# A minibinder for carboxymuconolactone decarboxylase

Our target was carboxymuconolactone decarboxylase from Rhodococcus.

Target sequence: MLRLDLPDTDNLAAAAGALSPRIWDDLVAFNGAARTHARLSGREFEAARYRIALINDCNLCQSRRGAPGEEEGGAGIPESFYEAVTTWREDQSPFSERESLAIEFAERFALDHIALHDDEVFWDRLHASFSDPELVDLGLVIAGFIGGGRFHRVFGTDSVCMVDLSARNA

Starting binder: MTKYERIMALIEKVKEEFYAGEDPSASARELQEAKEKLENDKTGDGKWAFGEANSFLVSLALRLKAR

Predicted starting complex, target first:
Amino acid sequence: MLRLDLPDTDNLAAAAGALSPRIWDDLVAFNGAARTHARLSGREFEAARYRIALINDCNLCQSRRGAPGEEEGGAGIPESFYEAVTTWREDQSPFSERESLAIEFAERFALDHIALHDDEVFWDRLHASFSDPELVDLGLVIAGFIGGGRFHRVFGTDSVCMVDLSARNA
Amino acid sequence: MTKYERIMALIEKVKEEFYAGEDPSASARELQEAKEKLENDKTGDGKWAFGEANSFLVSLALRLKAR
């Protein structure tokens, strides 16, 4: 259910942004900087992003594709990857250690951040795989995914057509 | 420069003109043309770039109407 009085449009997110353009533009710039500069592989970035999209129950967020650094003309990350992120807790074998850590960190960041802070064994695993600058990158991109996707879910601006989901797989 | 990076640079140009109180029509037209070239792009980068351009242009139209 839409919680804002927005004009008739097929892009509710853009219409919501027009109500607060300076803040919205800075949010978009932040997400752009995260996409451009985060020292994460495309799979690590997308694994964290997609896990947060699932947690936020954001249809718009779940429909997005296009990992950072995908080469022009390439097929990109296959749909089987996104399926694997959905069932990550049951089967972690499709993921590298860094990819699996990115997913777990993202999920616990979103759902259980107090206990995450105190988990010394998990922090040892994180530091074994990521440098401090990389962990800051990961935390910042996750914060952006949580805030942005949750905004859309809370305001009801996350709607997508099922036809659009089919088109993104082409 | 990726298609995404090109689109974001064009968006920044339009945004700067908008906040300066200038007429962004020419720059917005350039962005619209760049978006249209991406409309059938099957790459993830192209799809992401198209989405960002489209979202900004929809938002821009609404902002200009309110100005």
């Amino acid at each position: 259910m839409l919680r804002l009085d927005l004009p008739d449009t097929d892009n509710l997110a853009a219409a919501a942004g027009a109500l607060s353009p300076r803040i919205w533009d800075d949010l978009v710039a932040f997400n752009g900087a995260a996409r451009t500069h985060a020292r994460l592989s495309g799979r690590e970035f997308e694994a964290a992003r997609y896990r947060i999209a699932l947690i936020n129950d954001c249809n718009l967020c779940q429909s997005r594709r296009g990992a950072p650094g995908e080469e022009e003309g390439g097929a990109g990350i296959p749909e089987s990857f996104y399926e694997a992120v959905t069932t990550w807790r049951e089967d972690q074998s499709p993921f590298s250690e860094r990819e699996s850590l990115a997913i777990e960190f993202a999920e616990r960041f979103a759902l259980d951040h107090i206990a995450l802070h105190d988990d010394e064994v998990f922090w040892d695993r994180l530091h074994a795989s990521f440098s401090d600058p990389e962990l800051v990158d990961l935390g910042l991109v996750i914060a952006g995914f949580i805030g942005g996707g949750r905004f859309h879910r809370v305001f009801g601006t996350d709607s997508v057509c099922m036809v659009d989901l089919s088109a993104r797989n082409a | 420069m990726t298609k995404y990076e090109r689109i974001m640079a064009l968006i920044e140009k339009v945004k700067e003109e908008f906040y300066a109180g200038e007429d962004p029509s020419a720059s917005a037209r350039e962005l619209q043309e760049a978006k249209e070239k991406l409309e059938n792009d099957k790459t993830g980068d192209g799809k992401w770039a198209f989405g960002e351009a489209n979202s900004f242009l929809v938002s821009l139209a609404l902002r200009l109407k309110a100005r």

Every structure and binding effect here came from computation, and none from measurement.

## The binder's third helix and the target's loops

We began with G51Y, in the binder's third helix, where Gly51 had no lasting contact with the target. When we introduced it, what we saw was tighter predicted binding. The new tyrosine lay against target Arg64, probably supplying a contact surface that glycine could not offer. This mutant became the reference, the design that later mutants were built on and judged against until a better one replaced it.

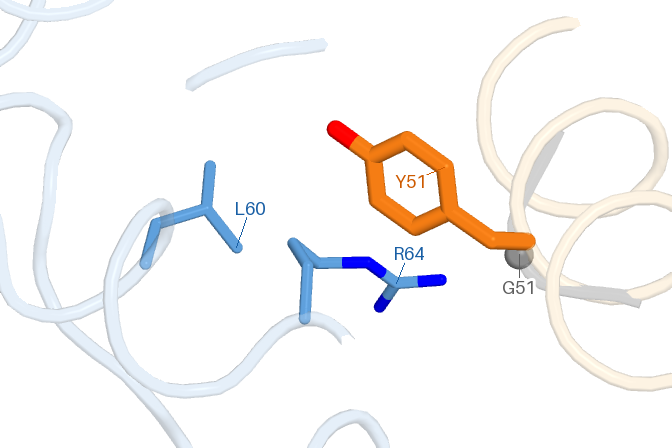
G51Y beside target Leu60 and Arg64, with the old residue in gray, the new one in orange and target residues in blue. Each close-up shows one of several predicted models, with close polar atoms joined by dashes; a bond that most other predictions lack is treated as absent in the text.

Next door, F50K replaced a phenylalanine that also lacked a regular partner on the target. In this mutant, predicted recognition was intact, and the reference stayed. The lysine found no partner either, which may explain the indifference, although binder Glu5 and Asp45 picked up contacts.

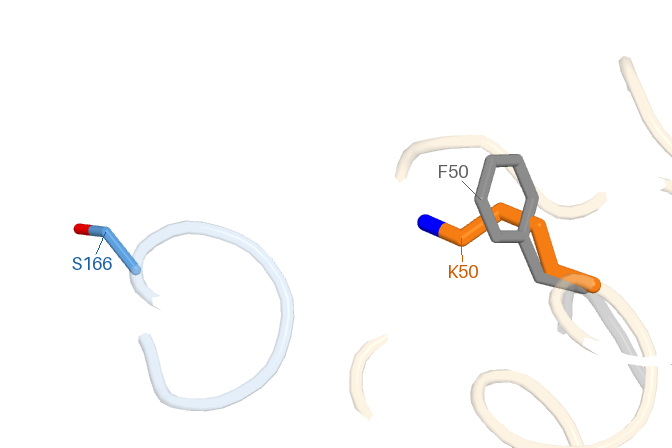
F50K, shown with target Ser166.

W48Y changed a tryptophan that rested against target Arg35 and Arg64. The modelled interaction was undisturbed, and the mutation was not kept. Tyrosine touched both arginines and hydrogen-bonded to Arg64, which also formed a salt bridge with binder Glu52. Apparently another aromatic ring could do this job.

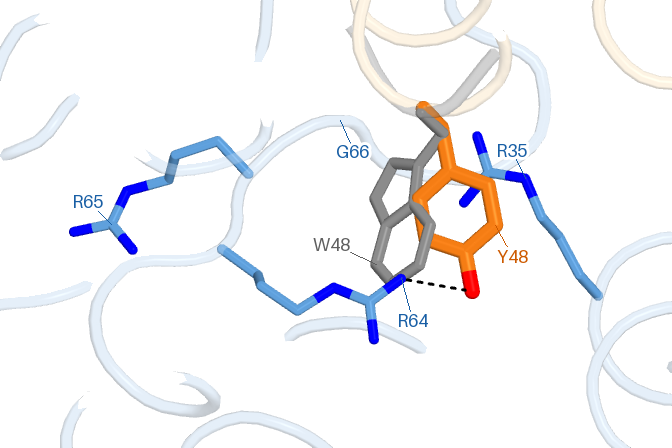
W48Y among target Arg35, Arg64, Arg65 and Gly66.

D45E lengthened an aspartate that sat against target Glu71, negative charge beside negative charge. The computed verdict was unchanged binding, so Asp45 stayed. The glutamate only grazed target Ala67; perhaps losing a contact and escaping a repulsion cancelled out.

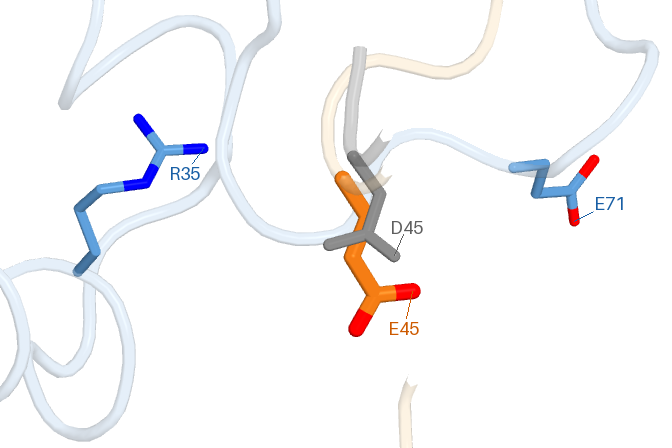
D45E, shown with target Arg35 and Glu71.

## The target surface from Pro7 to Val28

S55L replaced a third-helix serine that hydrogen-bonded to target Asn11. With leucine there, we saw looser predicted binding, and the serine stayed. Leucine settled against target Ala13 and Ala14, and binder Ser59 gained a hydrogen bond to the Ala14 backbone. Those gains seemingly did not repay the loss of a polar partner for Asn11.

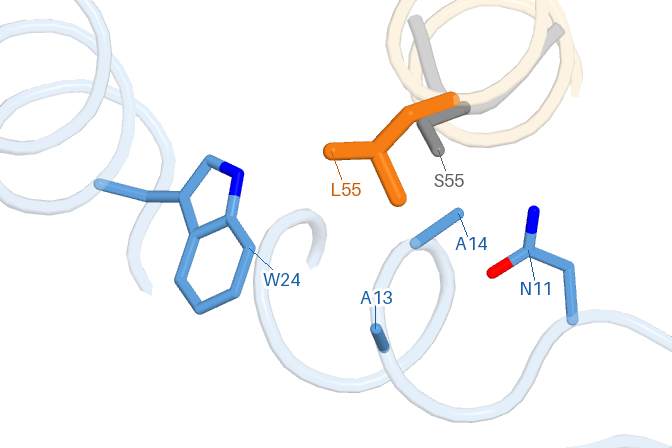
S55L with target Asn11, Ala13, Ala14 and Trp24.

Farther along that helix, R63Q changed an arginine that lay across target Ala18 and Pro21 and formed a salt bridge with Asp25. Predicted recognition was poorer in this mutant, and it was set aside. It could not be placed reliably on the target, so we had no new contacts to read. The likely cost was the positive charge facing Asp25.

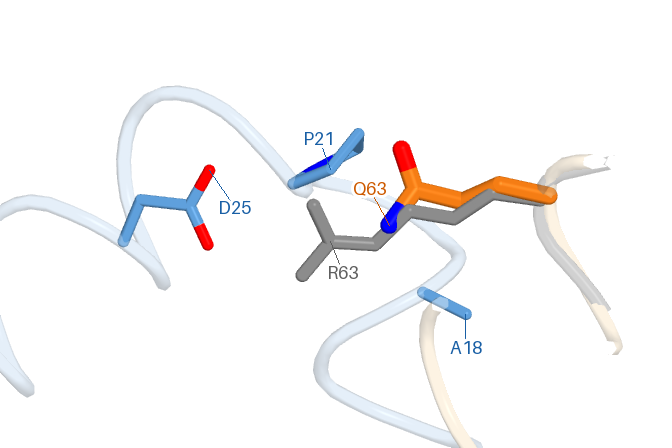
R63Q with target Ala18, Pro21 and Asp25.

E52K reversed a charge on the same helix. Binder Glu52 had paired with target Arg64 in the starting design, but in the reference it only brushed target Val28. The mutation severely undermined the modelled interaction and was dropped. No dependable complex emerged. So faint a contact hardly explained so large a loss, but a lysine near Arg64 may have been repelled.

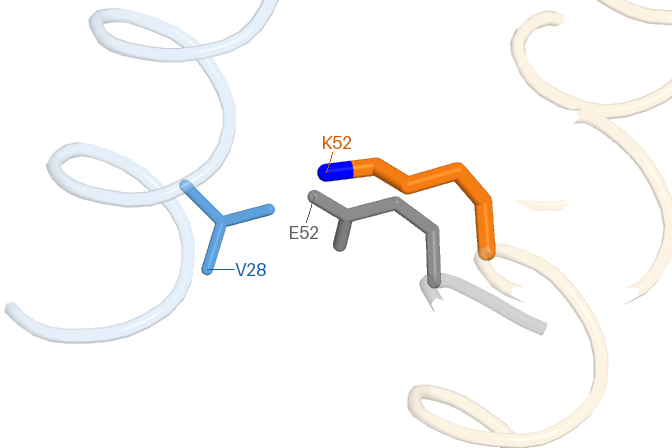
E52K, shown with target Val28.

R63N took us back to the binder arginine that met target Ala18, Pro21 and Asp25. The verdict was greatly reduced predicted binding, and Arg63 stayed. Again the binder's placement was uncertain. Asparagine, neutral like glutamine but shorter, plausibly gave up reach as well as charge.

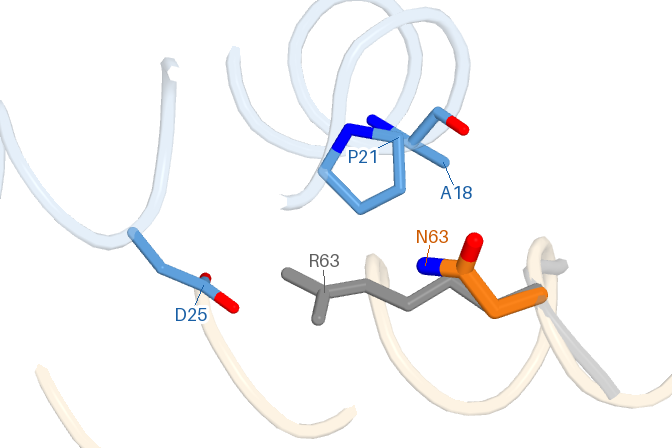
R63N laid onto the earlier design's pose, with target Ala18, Pro21 and Asp25.

V58L enlarged a third-helix valine nestled against target Asn11 and Ala14. On making it, we saw looser computed binding, so valine remained. Leucine touched the same residues, but binder Ser59 lost its contact with Ala14, even as binder Glu5 and Gly44 gained contacts elsewhere. The extra bulk may have disturbed a close fit.

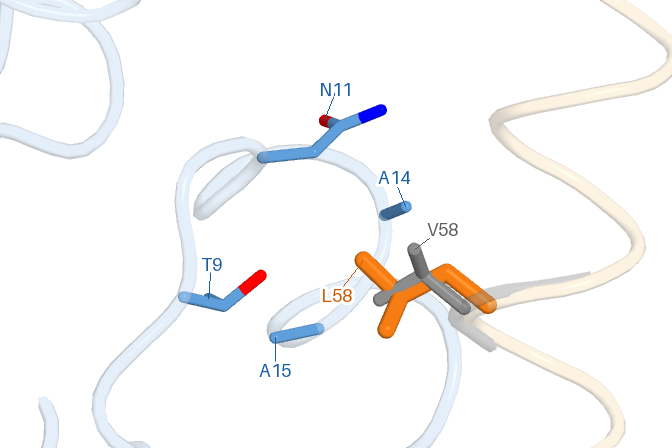
V58L with target Thr9, Asn11, Ala14 and Ala15.

Over in the binder's first helix, Y19E replaced a tyrosine that leaned on target Arg22 and hydrogen-bonded to Asp25 and to the backbone of Pro21 and Arg22. Predicted recognition was far poorer, and the mutant was discarded. It yielded no trustworthy bound structure. Presumably glutamate lost the ring's contacts while bringing a negative charge toward Asp25.

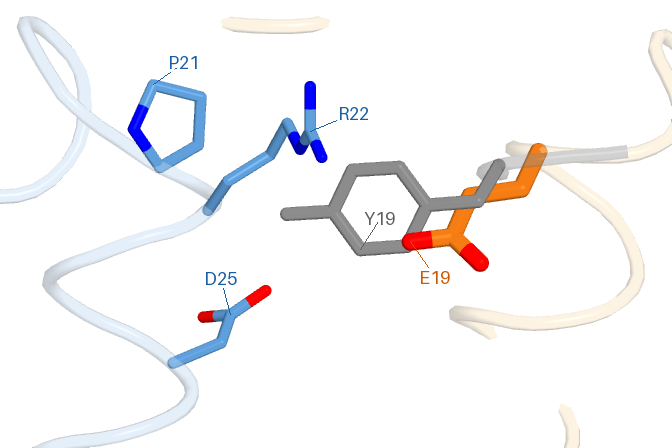
Y19E with target Pro21, Arg22 and Asp25.

L62D, near the end of the third helix, changed a leucine that touched target Pro7, Ala15 and Ala18. The predicted interaction was badly undermined, and Leu62 stayed. The new contacts could not be established, but all of the leucine's partners were nonpolar. An aspartate among them would probably have had to shed water with nothing to compensate its charge.

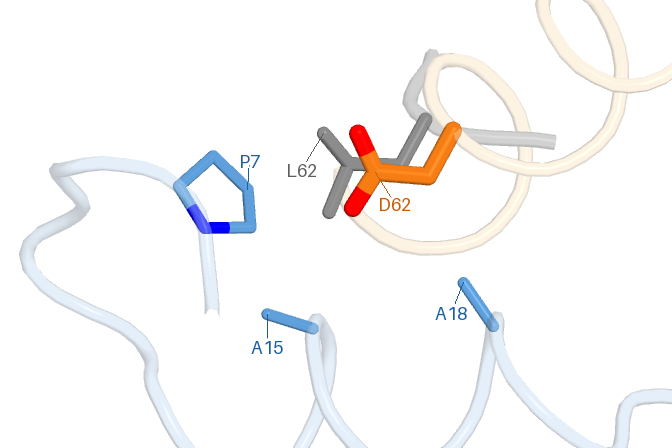
L62D with target Pro7, Ala15 and Ala18.

## Around target Arg35 and the acidic loop

Y4F removed the hydroxyl from a first-helix tyrosine that lay against target Gly32 and Arg35. The verdict was improved predicted binding, and this mutant, still carrying Tyr51, became the reference. Phenylalanine kept the same partners, while binder Glu5 gained contact with target Thr36, and binder Trp48 with target Arg49. The ring seemed to be what mattered, and losing the hydroxyl may have let its surroundings settle closer.

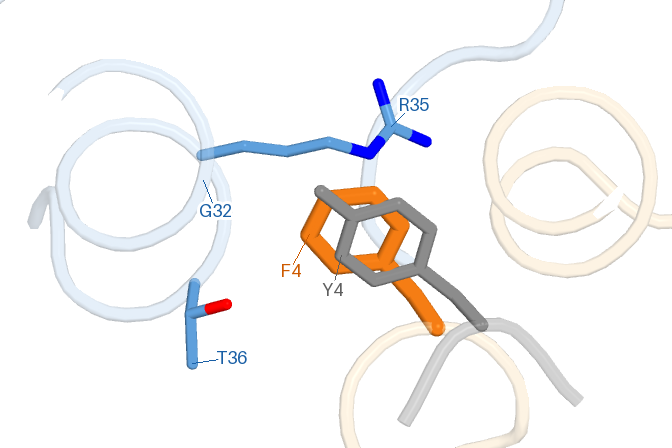
Y4F with target Gly32, Arg35 and Thr36.

W48Q revisited the binder's tryptophan, which now touched target Arg35, Arg49, Arg64 and Gly66 and hydrogen-bonded to the backbone of Arg65 and Gly66. With glutamine, we saw looser modelled binding, so Trp48 remained. Gln48 touched Arg35 and hydrogen-bonded to Arg64. Binder Glu52 gained a salt bridge to Arg64, and binder Asp45 lost its bridge to Arg35. Since tyrosine had been tolerated earlier, the missing ingredient was probably a broad aromatic face for the arginines.

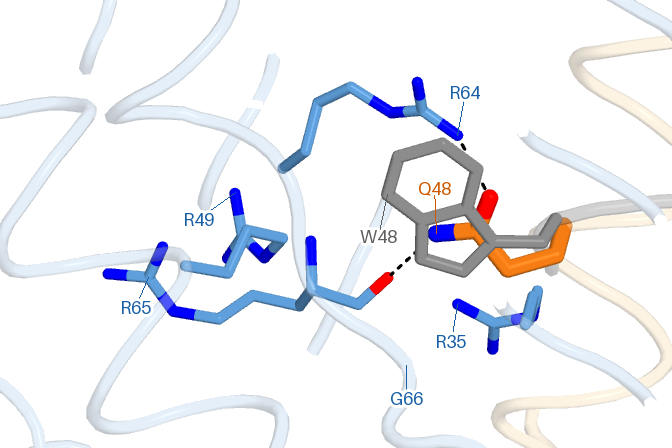
W48Q among target Arg35, Arg49, Arg64, Arg65 and Gly66.

E5K reversed the charge of a first-helix glutamate resting on target Thr36. Predicted recognition was intact, and the reference did not change. Lysine also rested on Thr36, suggesting that this contact cared little about charge. The bridge from binder Asp45 to target Arg35 disappeared here too, without evident cost.

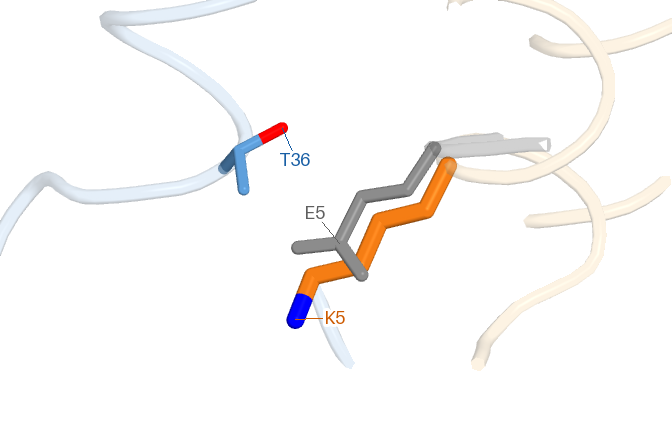
E5K, shown with target Thr36.

In the loop before the binder's third helix, T43S trimmed a threonine that touched target Glu71 and Glu72. The mutation reinforced the computed interaction and joined G51Y and Y4F in the reference. Serine touched only Glu72, so the contacts did not explain the gain. A smaller polar residue may simply have sat more comfortably beside this acidic loop.

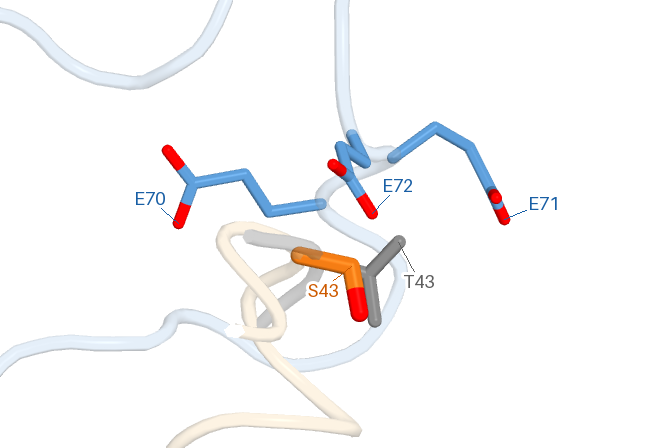
T43S with target Glu70, Glu71 and Glu72.

## The middle of the binder's third helix

S55D returned to a serine that by now only skimmed target Asn11 and Ala14. The predicted verdict was improved binding, and this mutant became the reference. Aspartate hydrogen-bonded to Asn11 and formed a salt bridge with target Arg64. Binder Lys47 also reached target Gly66, while binder Tyr51 and Ser59 hydrogen-bonded to the target backbone at Arg65 and Ala18, respectively. Recall that leucine had fared worse here: the site appeared to reward a hydrogen-bond acceptor, especially a negatively charged one.

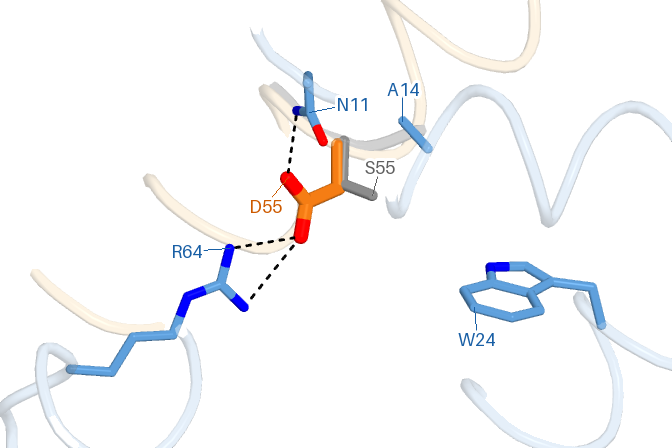
S55D with target Asn11, Ala14, Trp24 and Arg64.

F56Y added a hydroxyl to the neighbouring phenylalanine, which made only glancing contact with target Asp25. When we introduced it, we saw looser predicted binding, and Phe56 stayed. Tyrosine scarcely reached Asp25 either. Binder Tyr19 gained contact with that aspartate, while binder Gly44 and Asp45 lost their bonds to target Arg35. The local contacts gave no clear reason, though the binder may have shifted.

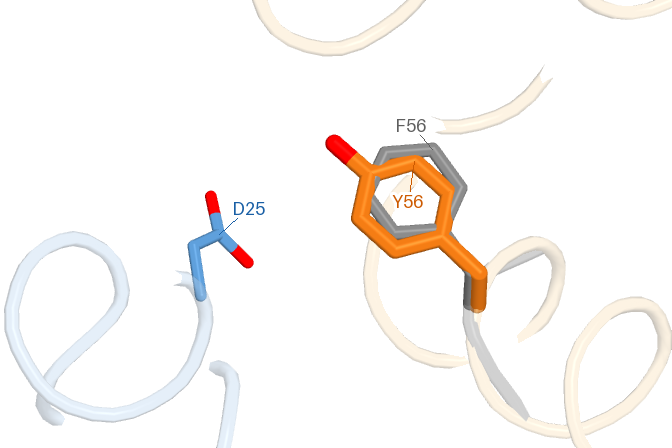
F56Y, shown with target Asp25.

## The interface as a whole

The best design carried Y4F, T43S, G51Y and S55D. Its predicted binding was far better than that of the starting binder, and its interface was modelled with confidence.

Final binder: MTKFERIMALIEKVKEEFYAGEDPSASARELQEAKEKLENDKSGDGKWAFYEANDFLVSLALRLKAR

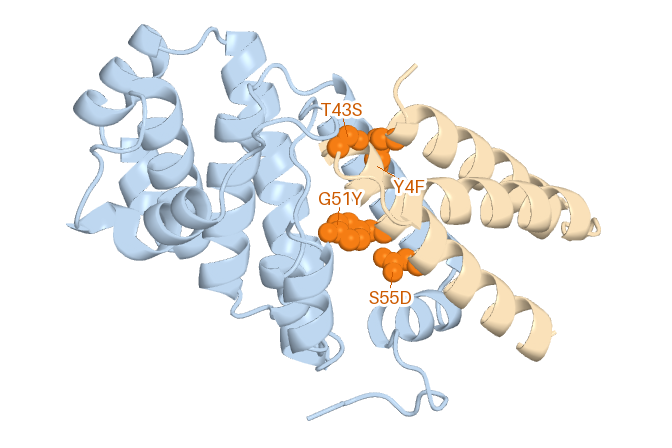
The final complex, with the target in pale blue, the binder in pale orange and side chains that differ from the start as orange spheres.

So what did this target want? Around its Arg35 and Arg64, the predictions favored aromatic rings on the binder: phenylalanine at position 4, tyrosine at 51, and tryptophan at 48, where tyrosine also served. They favored aspartate at binder position 55, linking target Asn11 and Arg64, and a small serine at position 43, beside the acidic loop.

Across the rest of the site, they favored keeping binder Tyr19 and the long, positive Arg63 facing target Asp25, with the binder's compact Val58 and nonpolar Leu62 on the alanine-rich patch. Binder positions 5 and 50 each tolerated lysine, and position 45 tolerated glutamate.

Above all, the predictions argued against an acid at binder position 19 or 62, lysine at 52, or asparagine at 63. Less strongly, they argued against glutamine at 48 or 63, leucine at 55 or 58, and tyrosine at 56.